The target is the small ribosomal subunit protein uS8 from Otomorpha. Its binding site combines a largely hydrophobic patch on the strands with neighbouring helices and loops.

Target sequence: MVRMNVLADALKSINNAEKRGKRQVLLRPCSKVIVRFLTVMMKHGYIGEFEIIDDHRAGKIVVNLTGRLNKCGVISPRFDVQLKDLEKWQNNLLPSRQFGFIVLTTSAGIMDHEEARRKHTGGKILGFFF

Starting minibinder, 87 residues: SEEEEFIRLARRAIRRLRERIERLKRGNPDADLVADGILEGMEVVYRAKFESEEVKRLMREHRRLAREIFEEFRRKRREAEEEAARQ

The two are predicted to dock like this:
């Protein structure tokens, strides 16, 4: 069976685990995109640390959950966002005071919209969390 | 025209956001209502390329509602936490 959209499946697993009050969730498979997305969430304290487990297959990730995350998700299609329009995207989609984050894939890597602004880069919207 | 199609899309998104806010007010804090609003709003933001006064008005209203649904979610979550603490 070919798994389509492995990032979306991983984020759904995290959402379900948070809803159930679990302290950990196991993700499979491990992928670079998943690891990068998790890194952004961890940097902002929405999840705890995670550990990558090499099982000589596609790998697994154990994610520690903090209870701070309300929802995370993948956005499809990946809308193109130019740097000049990034403020527009933020203002129309995120609350101004209690921000969640938009996650972008850029030529410089996967990062949140605040880092993209600091690095003066646009990209494609990958997902969000709040 | 393309602008008329966009206006219909934006009005629908605004109506649905209002409905989600009312559902949130009546129920438990539900992050899926907020997430659905974000997902629908992506198309609105992507296609908002027109400069007419009606489009500007719709985009201002959409921004207001996007803030309101998040604020209502946080209010409902706070209320639920306070209610649980009293038990």
């Amino acid at each position: 069976m070919v798994r389509m959209n492995v990032l979306a499946d991983a984020l759904k697993s995290i959402n379900n685990a948070e809803k159930r009050g679990k302290r950990q969730v196991l993700l499979r498979p491990c992928s670079k995109v998943i690891v990068r997305f998790l890194t952004v969430m961890m940097k902002h304290g929405y999840i705890g640390e995670f550990e990558i487990i090499d099982d000589h297959r596609a790998g697994k990730i154990v994610v520690n959950l903090t209870g701070r995350l309300n929802k995370c998700g993948v956005i499809s299609p990946r809308f193109d966002v130019q740097l000049k329009d990034l403020e527009k995207w933020q203002n129309n989609l995120l609350p101004s005071r209690q921000f969640g984050f938009i996650v972008l894939t850029t030529s410089a890597g996967i990062m949140d919209h605040e880092e993209a602004r600091r690095k003066h880069t646009g990209g494609k919207i990958l997902g969000f969390f709040f | 025209s393309e602008e008329e199609e966009f206006i219909r899309l934006a009005r629908r998104a605004i109506r649905r956001l209002r409905e989600r806010i009312e559902r949130l007010k009546r129920g438990n804090p539900d992050a899926d209502l907020v997430a659905d609003g974000i997902l629908e709003g992506m198309e609105v933001v992507y296609r908002a390329k027109f400069e007419s006064e009606e489009v500007k008005r719709l985009m201002r209203e959409h921004r207001r509602l996007a803030r309101e649904i998040f604020e209502e979610f946080r209010r409902k979550r706070r209320e639920a936490e306070e209610e649980a603490a009293r038990q």

The binder's helix 2 lies across target Phe128 and Phe130 and reaches Trp89 and Leu93, while helix 3 meets target Asn70, Asn92 and Pro95. All structures and binding effects here are computed, not measured. Each trial changes binder residues in the reference, the best design so far, beginning with the starting sequence.

What does Ile38Glu+Arg74Tyr do?

Prediction: The modelled interface deteriorates sharply, leaving no reliable pose. Ile38 rests on target Phe128 and Phe130, whereas Arg74 only grazes target Gln98. Burying a charge against two aromatic rings is a plausible cost, though the changes are not tested separately.

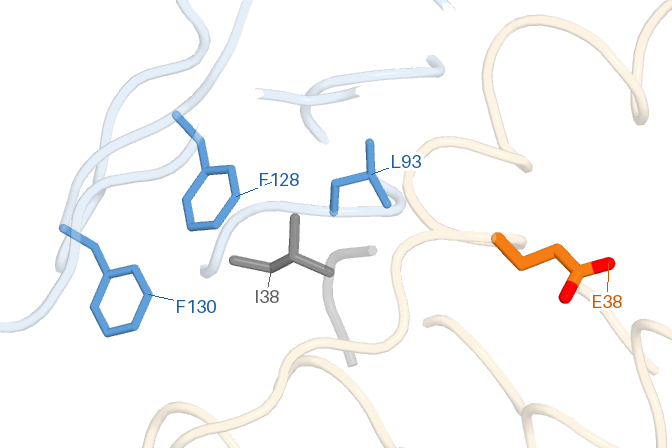
Ile38Glu overlaid on the reference pose, with the old side chain gray, the new orange, and target Leu93, Phe128 and Phe130 blue. Throughout, dashed lines are the polar contacts of just the one model drawn; the text counts only contacts that most of the models share.

How does Gly41Phe+Met59Thr fare?

Prediction: The pair is predicted to weaken binding greatly, and the binder's placement becomes uncertain. Gly41 lightly brushes target Leu93, as Met59 does target Asn92. A ring may not fit where glycine sits, but either change could be responsible.

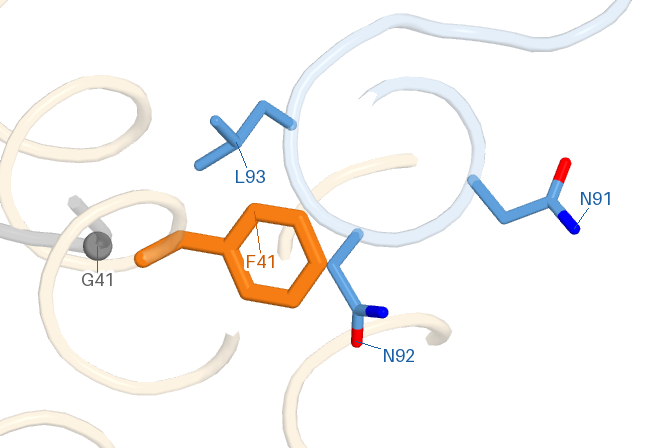
Gly41Phe overlaid on the reference pose near target Asn91, Asn92 and Leu93.

What follows from Met42Phe?

Prediction: The modelled interface deteriorates. Met42 nestles among target Ile75, Phe79, Trp89, Leu93 and Ile125. Phenylalanine keeps these neighbours and adds Ile102, so contacts alone do not explain the loss; perhaps a flexible chain fits the pocket better.

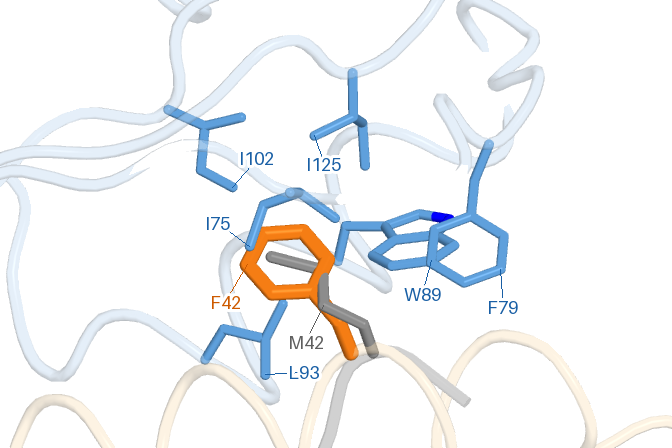
Met42Phe among target Ile75, Phe79, Trp89, Leu93, Ile102 and Ile125.

What is the effect of Arg74Gln?

Prediction: The modelled interface is about as good as before, and the reference stays. This helix 3 position trades a glancing contact with target Gln98 for packing against Phe99, suggesting that its charge is dispensable.

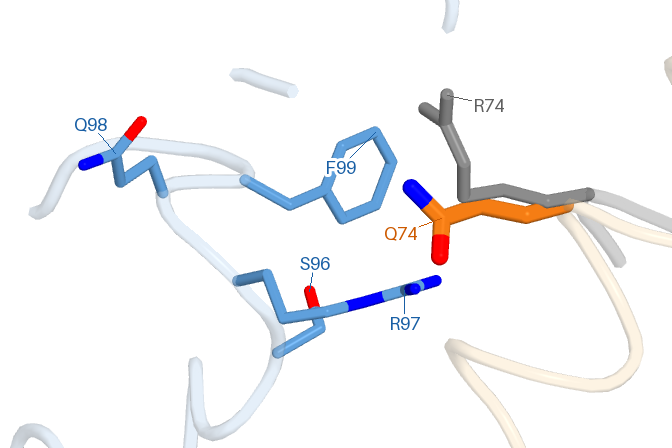
Arg74Gln beside target Gln98 and Phe99.

What happens with Ala35Tyr?

Prediction: It is predicted to be very harmful. Ala35 fits against target Lys71 and Phe128, and with tyrosine no dependable pose emerges. Helix 2 probably lies too close to the strands here to admit a ring.

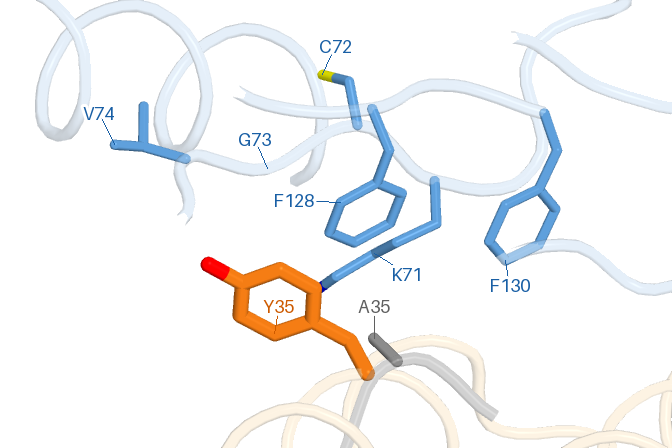
Ala35Tyr near target Lys71, Phe128 and Phe130.

How does Asp32Glu+Gly41Gln compare?

Prediction: The modelled interface deteriorates severely, with no trustworthy placement. Asp32 forms salt bridges with target Lys19 and Lys71, and Gly41 just reaches target Leu93. Glutamate keeps the charge but extends it, while glutamine adds bulk; either could upset the fit.

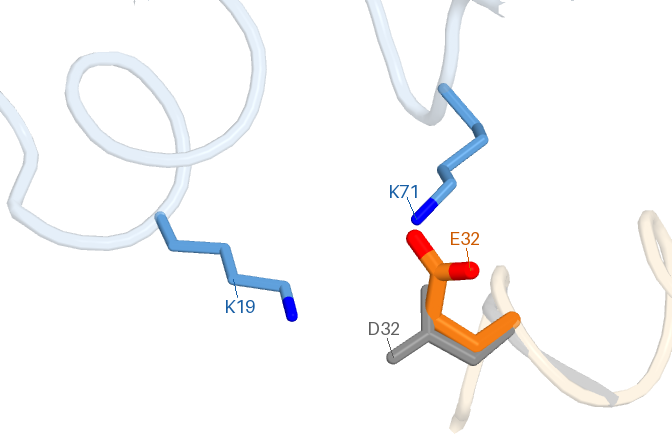
Asp32Glu overlaid on the reference pose beside target Lys19 and Lys71.

What comes of Val34Tyr+Arg77Leu?

Prediction: Together they are predicted to weaken binding greatly, leaving the pose unresolved. Val34 touches target Phe130, and Arg77 hydrogen-bonds to target Asn70. Tyrosine may crowd the first contact, and leucine's side chain cannot make the second.

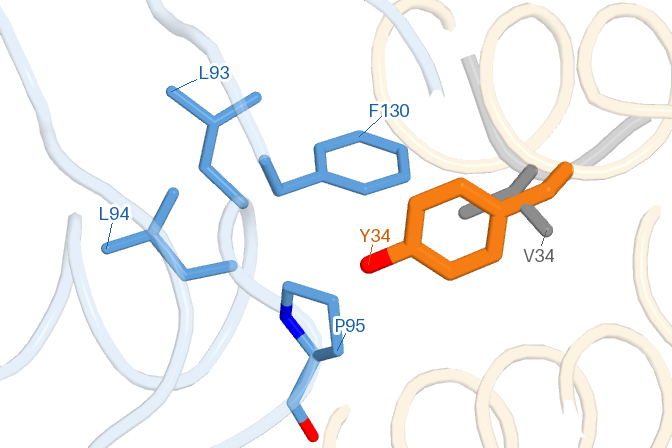
Val34Tyr near target Leu93, Pro95 and Phe130.

What does Ala66His do?

Prediction: It is predicted to be very harmful. Ala66, on helix 3, scarcely reaches target Asn92, and the histidine variant cannot be placed reliably. Its rigid, polar ring may suit this space poorly.

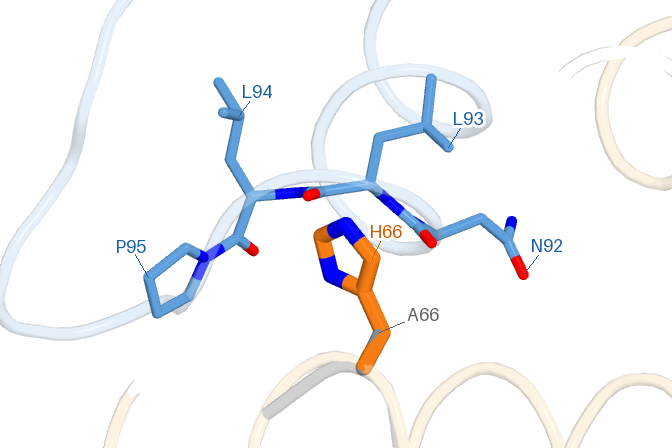
Ala66His overlaid on the reference pose near target Asn92, Leu93 and Pro95.

How does Ala66Met fare?

Prediction: The modelled interface improves, and this becomes the reference. Met66 packs against target Leu93, while binder Arg63 gains a hydrogen bond to target Asn92. A flexible, nonpolar chain seems to fill space that alanine leaves empty.

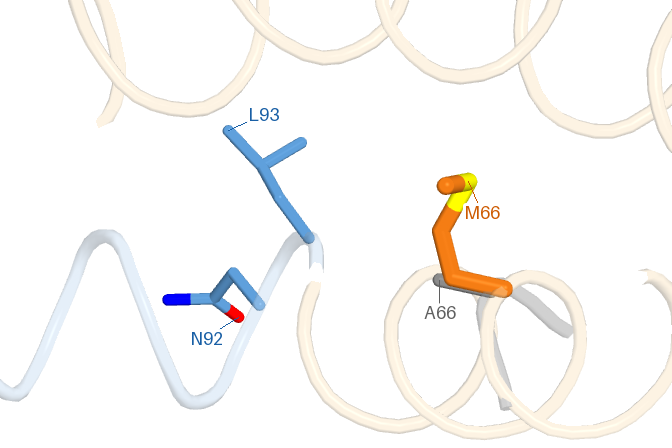
Ala66Met beside target Asn92 and Leu93.

What follows from Met66Gln?

Prediction: It is predicted to weaken binding, so Met66 stays. Glutamine only skims target Asn92 and Leu93. Since it resembles methionine in length, the lost packing on Leu93 suggests that hydrophobicity matters as well as reach.

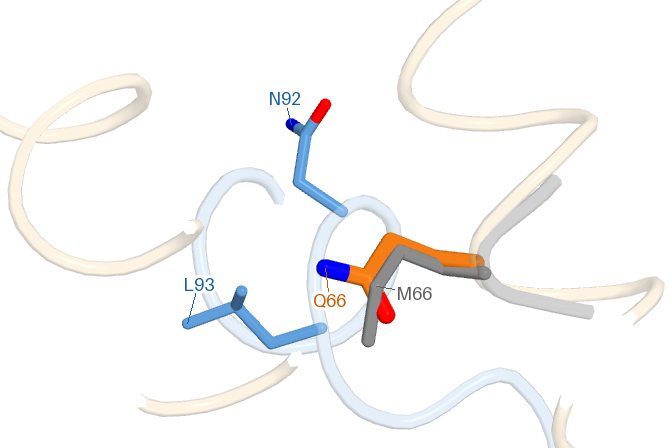
Met66Gln beside target Asn92 and Leu93.

What happens with Val34Thr?

Prediction: The modelled interface deteriorates sharply, and no credible pose remains. Threonine has nearly valine's shape but swaps a methyl for a hydroxyl, which is probably costly to bury against target Phe130.

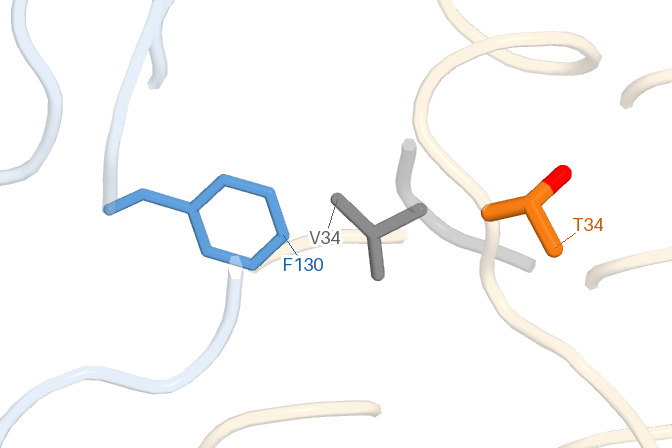
Val34Thr overlaid on the reference pose beside target Phe130.

What is the effect of Val45Ser+Arg74Met?

Prediction: The pair is predicted to be helpful and is carried forward. Ser45 gives up valine's contacts with target Lys88 and Leu93, keeps Trp89 and hydrogen-bonds to Asn92. Met74 lies against target Phe99, as Arg74 does in the outgoing reference, and binder Arg77 loses a hydrogen bond to the target's Gly67 backbone. Neither change can be credited alone.

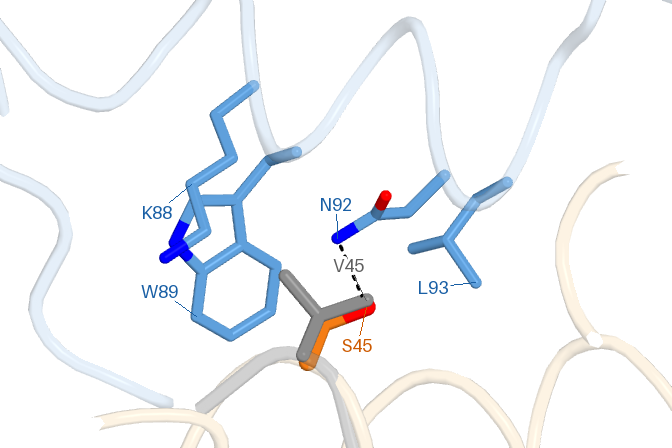
Val45Ser among target Lys88, Trp89, Asn92 and Leu93.

How does Leu39Glu+Arg77Lys compare?

Prediction: This pair is predicted to strengthen binding and joins the reference. Glu39 meets target Ile75 and Phe128 as leucine does, presumably through its methylene groups. Lys77 retains the hydrogen bond to target Asn70 and adds packing there, which may help, although the two contributions cannot be separated.

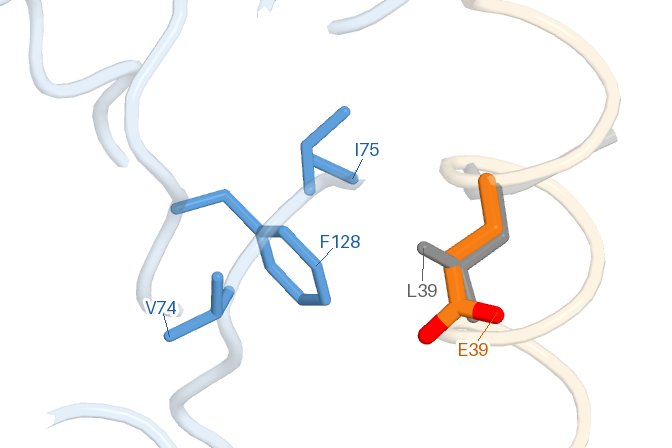
Leu39Glu near target Val74, Ile75 and Phe128.

What comes of Ser45Met?

Prediction: The modelled interface improves, and Met45 is kept. It exchanges serine's hydrogen bond for packing across target Lys88, Trp89, Asn92 and Leu93. Elsewhere, binder Arg67 gains a hydrogen bond to the target's Asn91 backbone, binder Phe73 reaches target Phe130, and binder Arg63 loses its bond to target Asn92. Broader packing appears to outweigh the lost bonds.

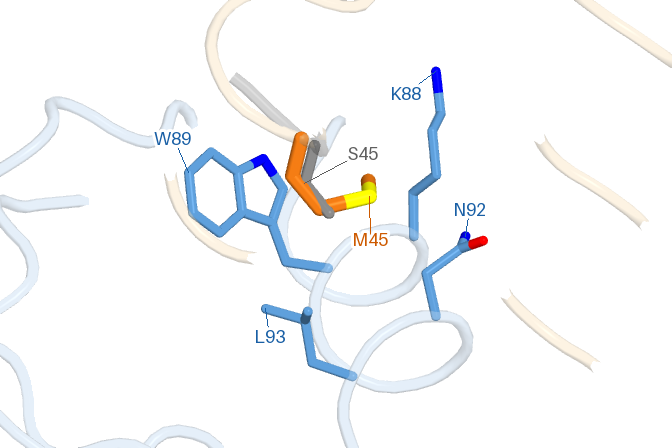
Ser45Met among target Lys88, Trp89, Asn92 and Leu93.

What does Phe73Thr do?

Prediction: It is predicted to weaken binding greatly, and the pose becomes uncertain. Phe73 spans target Asn70 and Phe130, a surface that short, polar threonine probably cannot cover.

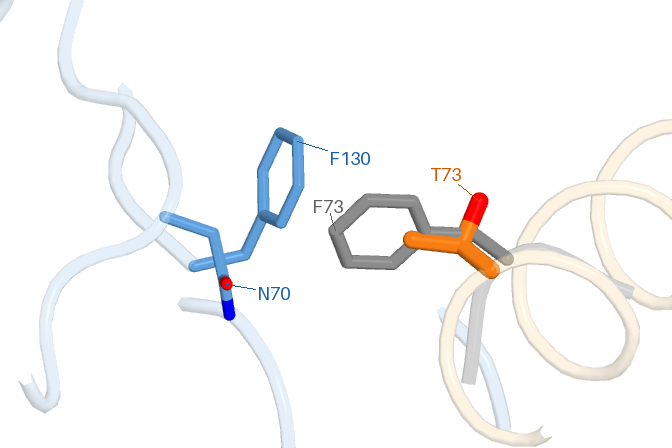
Phe73Thr overlaid on the reference pose near target Asn70 and Phe130.

How does Ala31Gly fare?

Prediction: The change is predicted to be very harmful. Alanine sits against target Asn70 and Phe130, whereas glycine merely grazes Lys71 and Phe130. Binder Arg67 also loses its bond to target Asn91. Removing the methyl may cost both packing and helix stability.

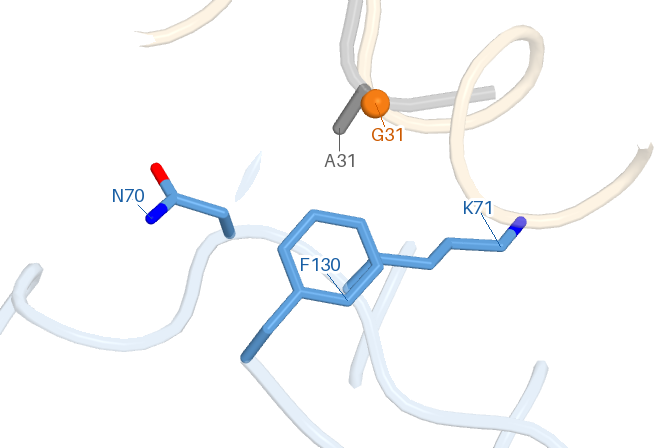
Ala31Gly near target Asn70, Lys71 and Phe130.

What happens with Met42Tyr?

Prediction: The modelled interface deteriorates severely. Tyrosine hydrogen-bonds to the backbone of target Pro77 and Phe79 but loses methionine's contact with Ile102. Binder Tyr46 gains target Pro77, yet binder Glu39 leaves target Ile75 and Phe128, and binder Met45 leaves target Leu93. Accommodating the ring and hydroxyl seems to disturb neighbouring packing.

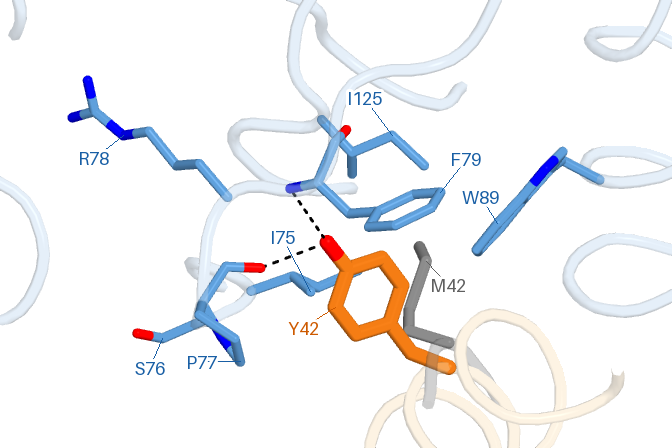
Met42Tyr among target Ile75, Pro77, Phe79, Trp89 and Ile125.

What follows from Phe70Ile?

Prediction: It is predicted to be harmless but brings no clear gain, so Phe70 stays. Isoleucine keeps target Pro95 and Phe99 while losing Leu94 and Phe130, and binder Arg67 loses its bond to target Asn91. New contacts may compensate: binder Val34, Ala35 and Met66 reach target Phe99, Phe130 and Pro95, respectively.

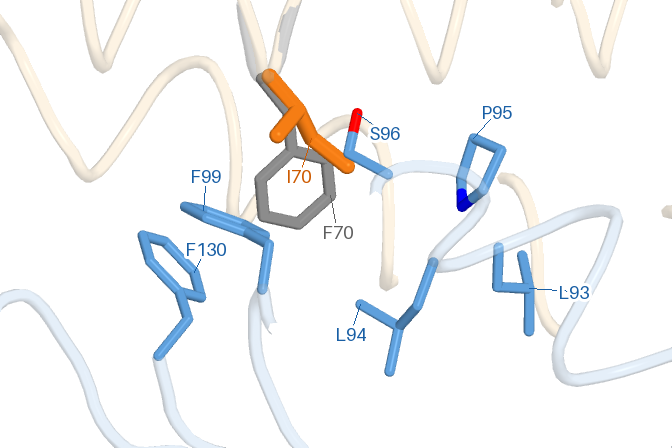
Phe70Ile near target Leu94, Pro95, Phe99 and Phe130.

The best design overall carries Leu39Glu+Val45Met+Ala66Met+Arg74Met+Arg77Lys. Its interface is modelled with confidence and improves greatly on the start.

Final sequence: SEEEEFIRLARRAIRRLRERIERLKRGNPDADLVADGIEEGMEVMYRAKFESEEVKRLMREHRRLMREIFEEFMRKKREAEEEAARQ

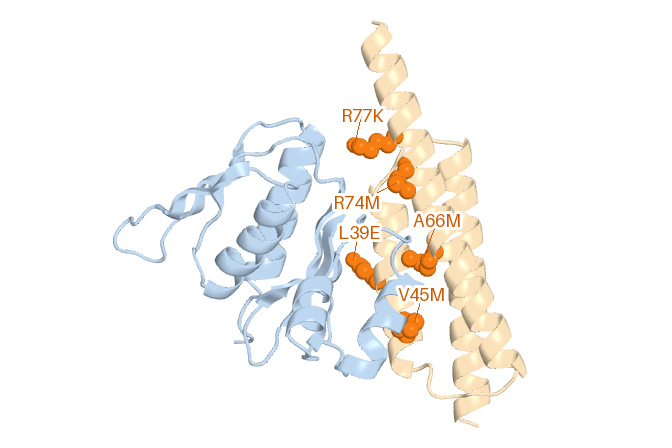
The final complex, with the target pale blue, the binder pale orange and side chains that differ from the start as orange spheres.

The predictions favor a close nonpolar fit around target Phe128 and Phe130, supplied by binder Ala31, Val34, Ala35, Ile38 and Phe73. Around target Trp89 and Leu93, they favor flexible methionines at binder positions 42, 45 and 66. Binder position 70 accepts phenylalanine or isoleucine. Polar contacts complete the site, with binder Asp32 pairing with target Lys19 and Lys71, and binder Lys77 bonding to target Asn70. The binder's Glu39, Met74 and Lys77 are supported only as members of pairs.

On the binder, the predictions argue against rings at 35 and 42, histidine or glutamine at 66, threonine at 34 or 73, and glycine at 31. A charge at 38 and bulk at 41 also look unfavorable, though that inference rests on paired changes.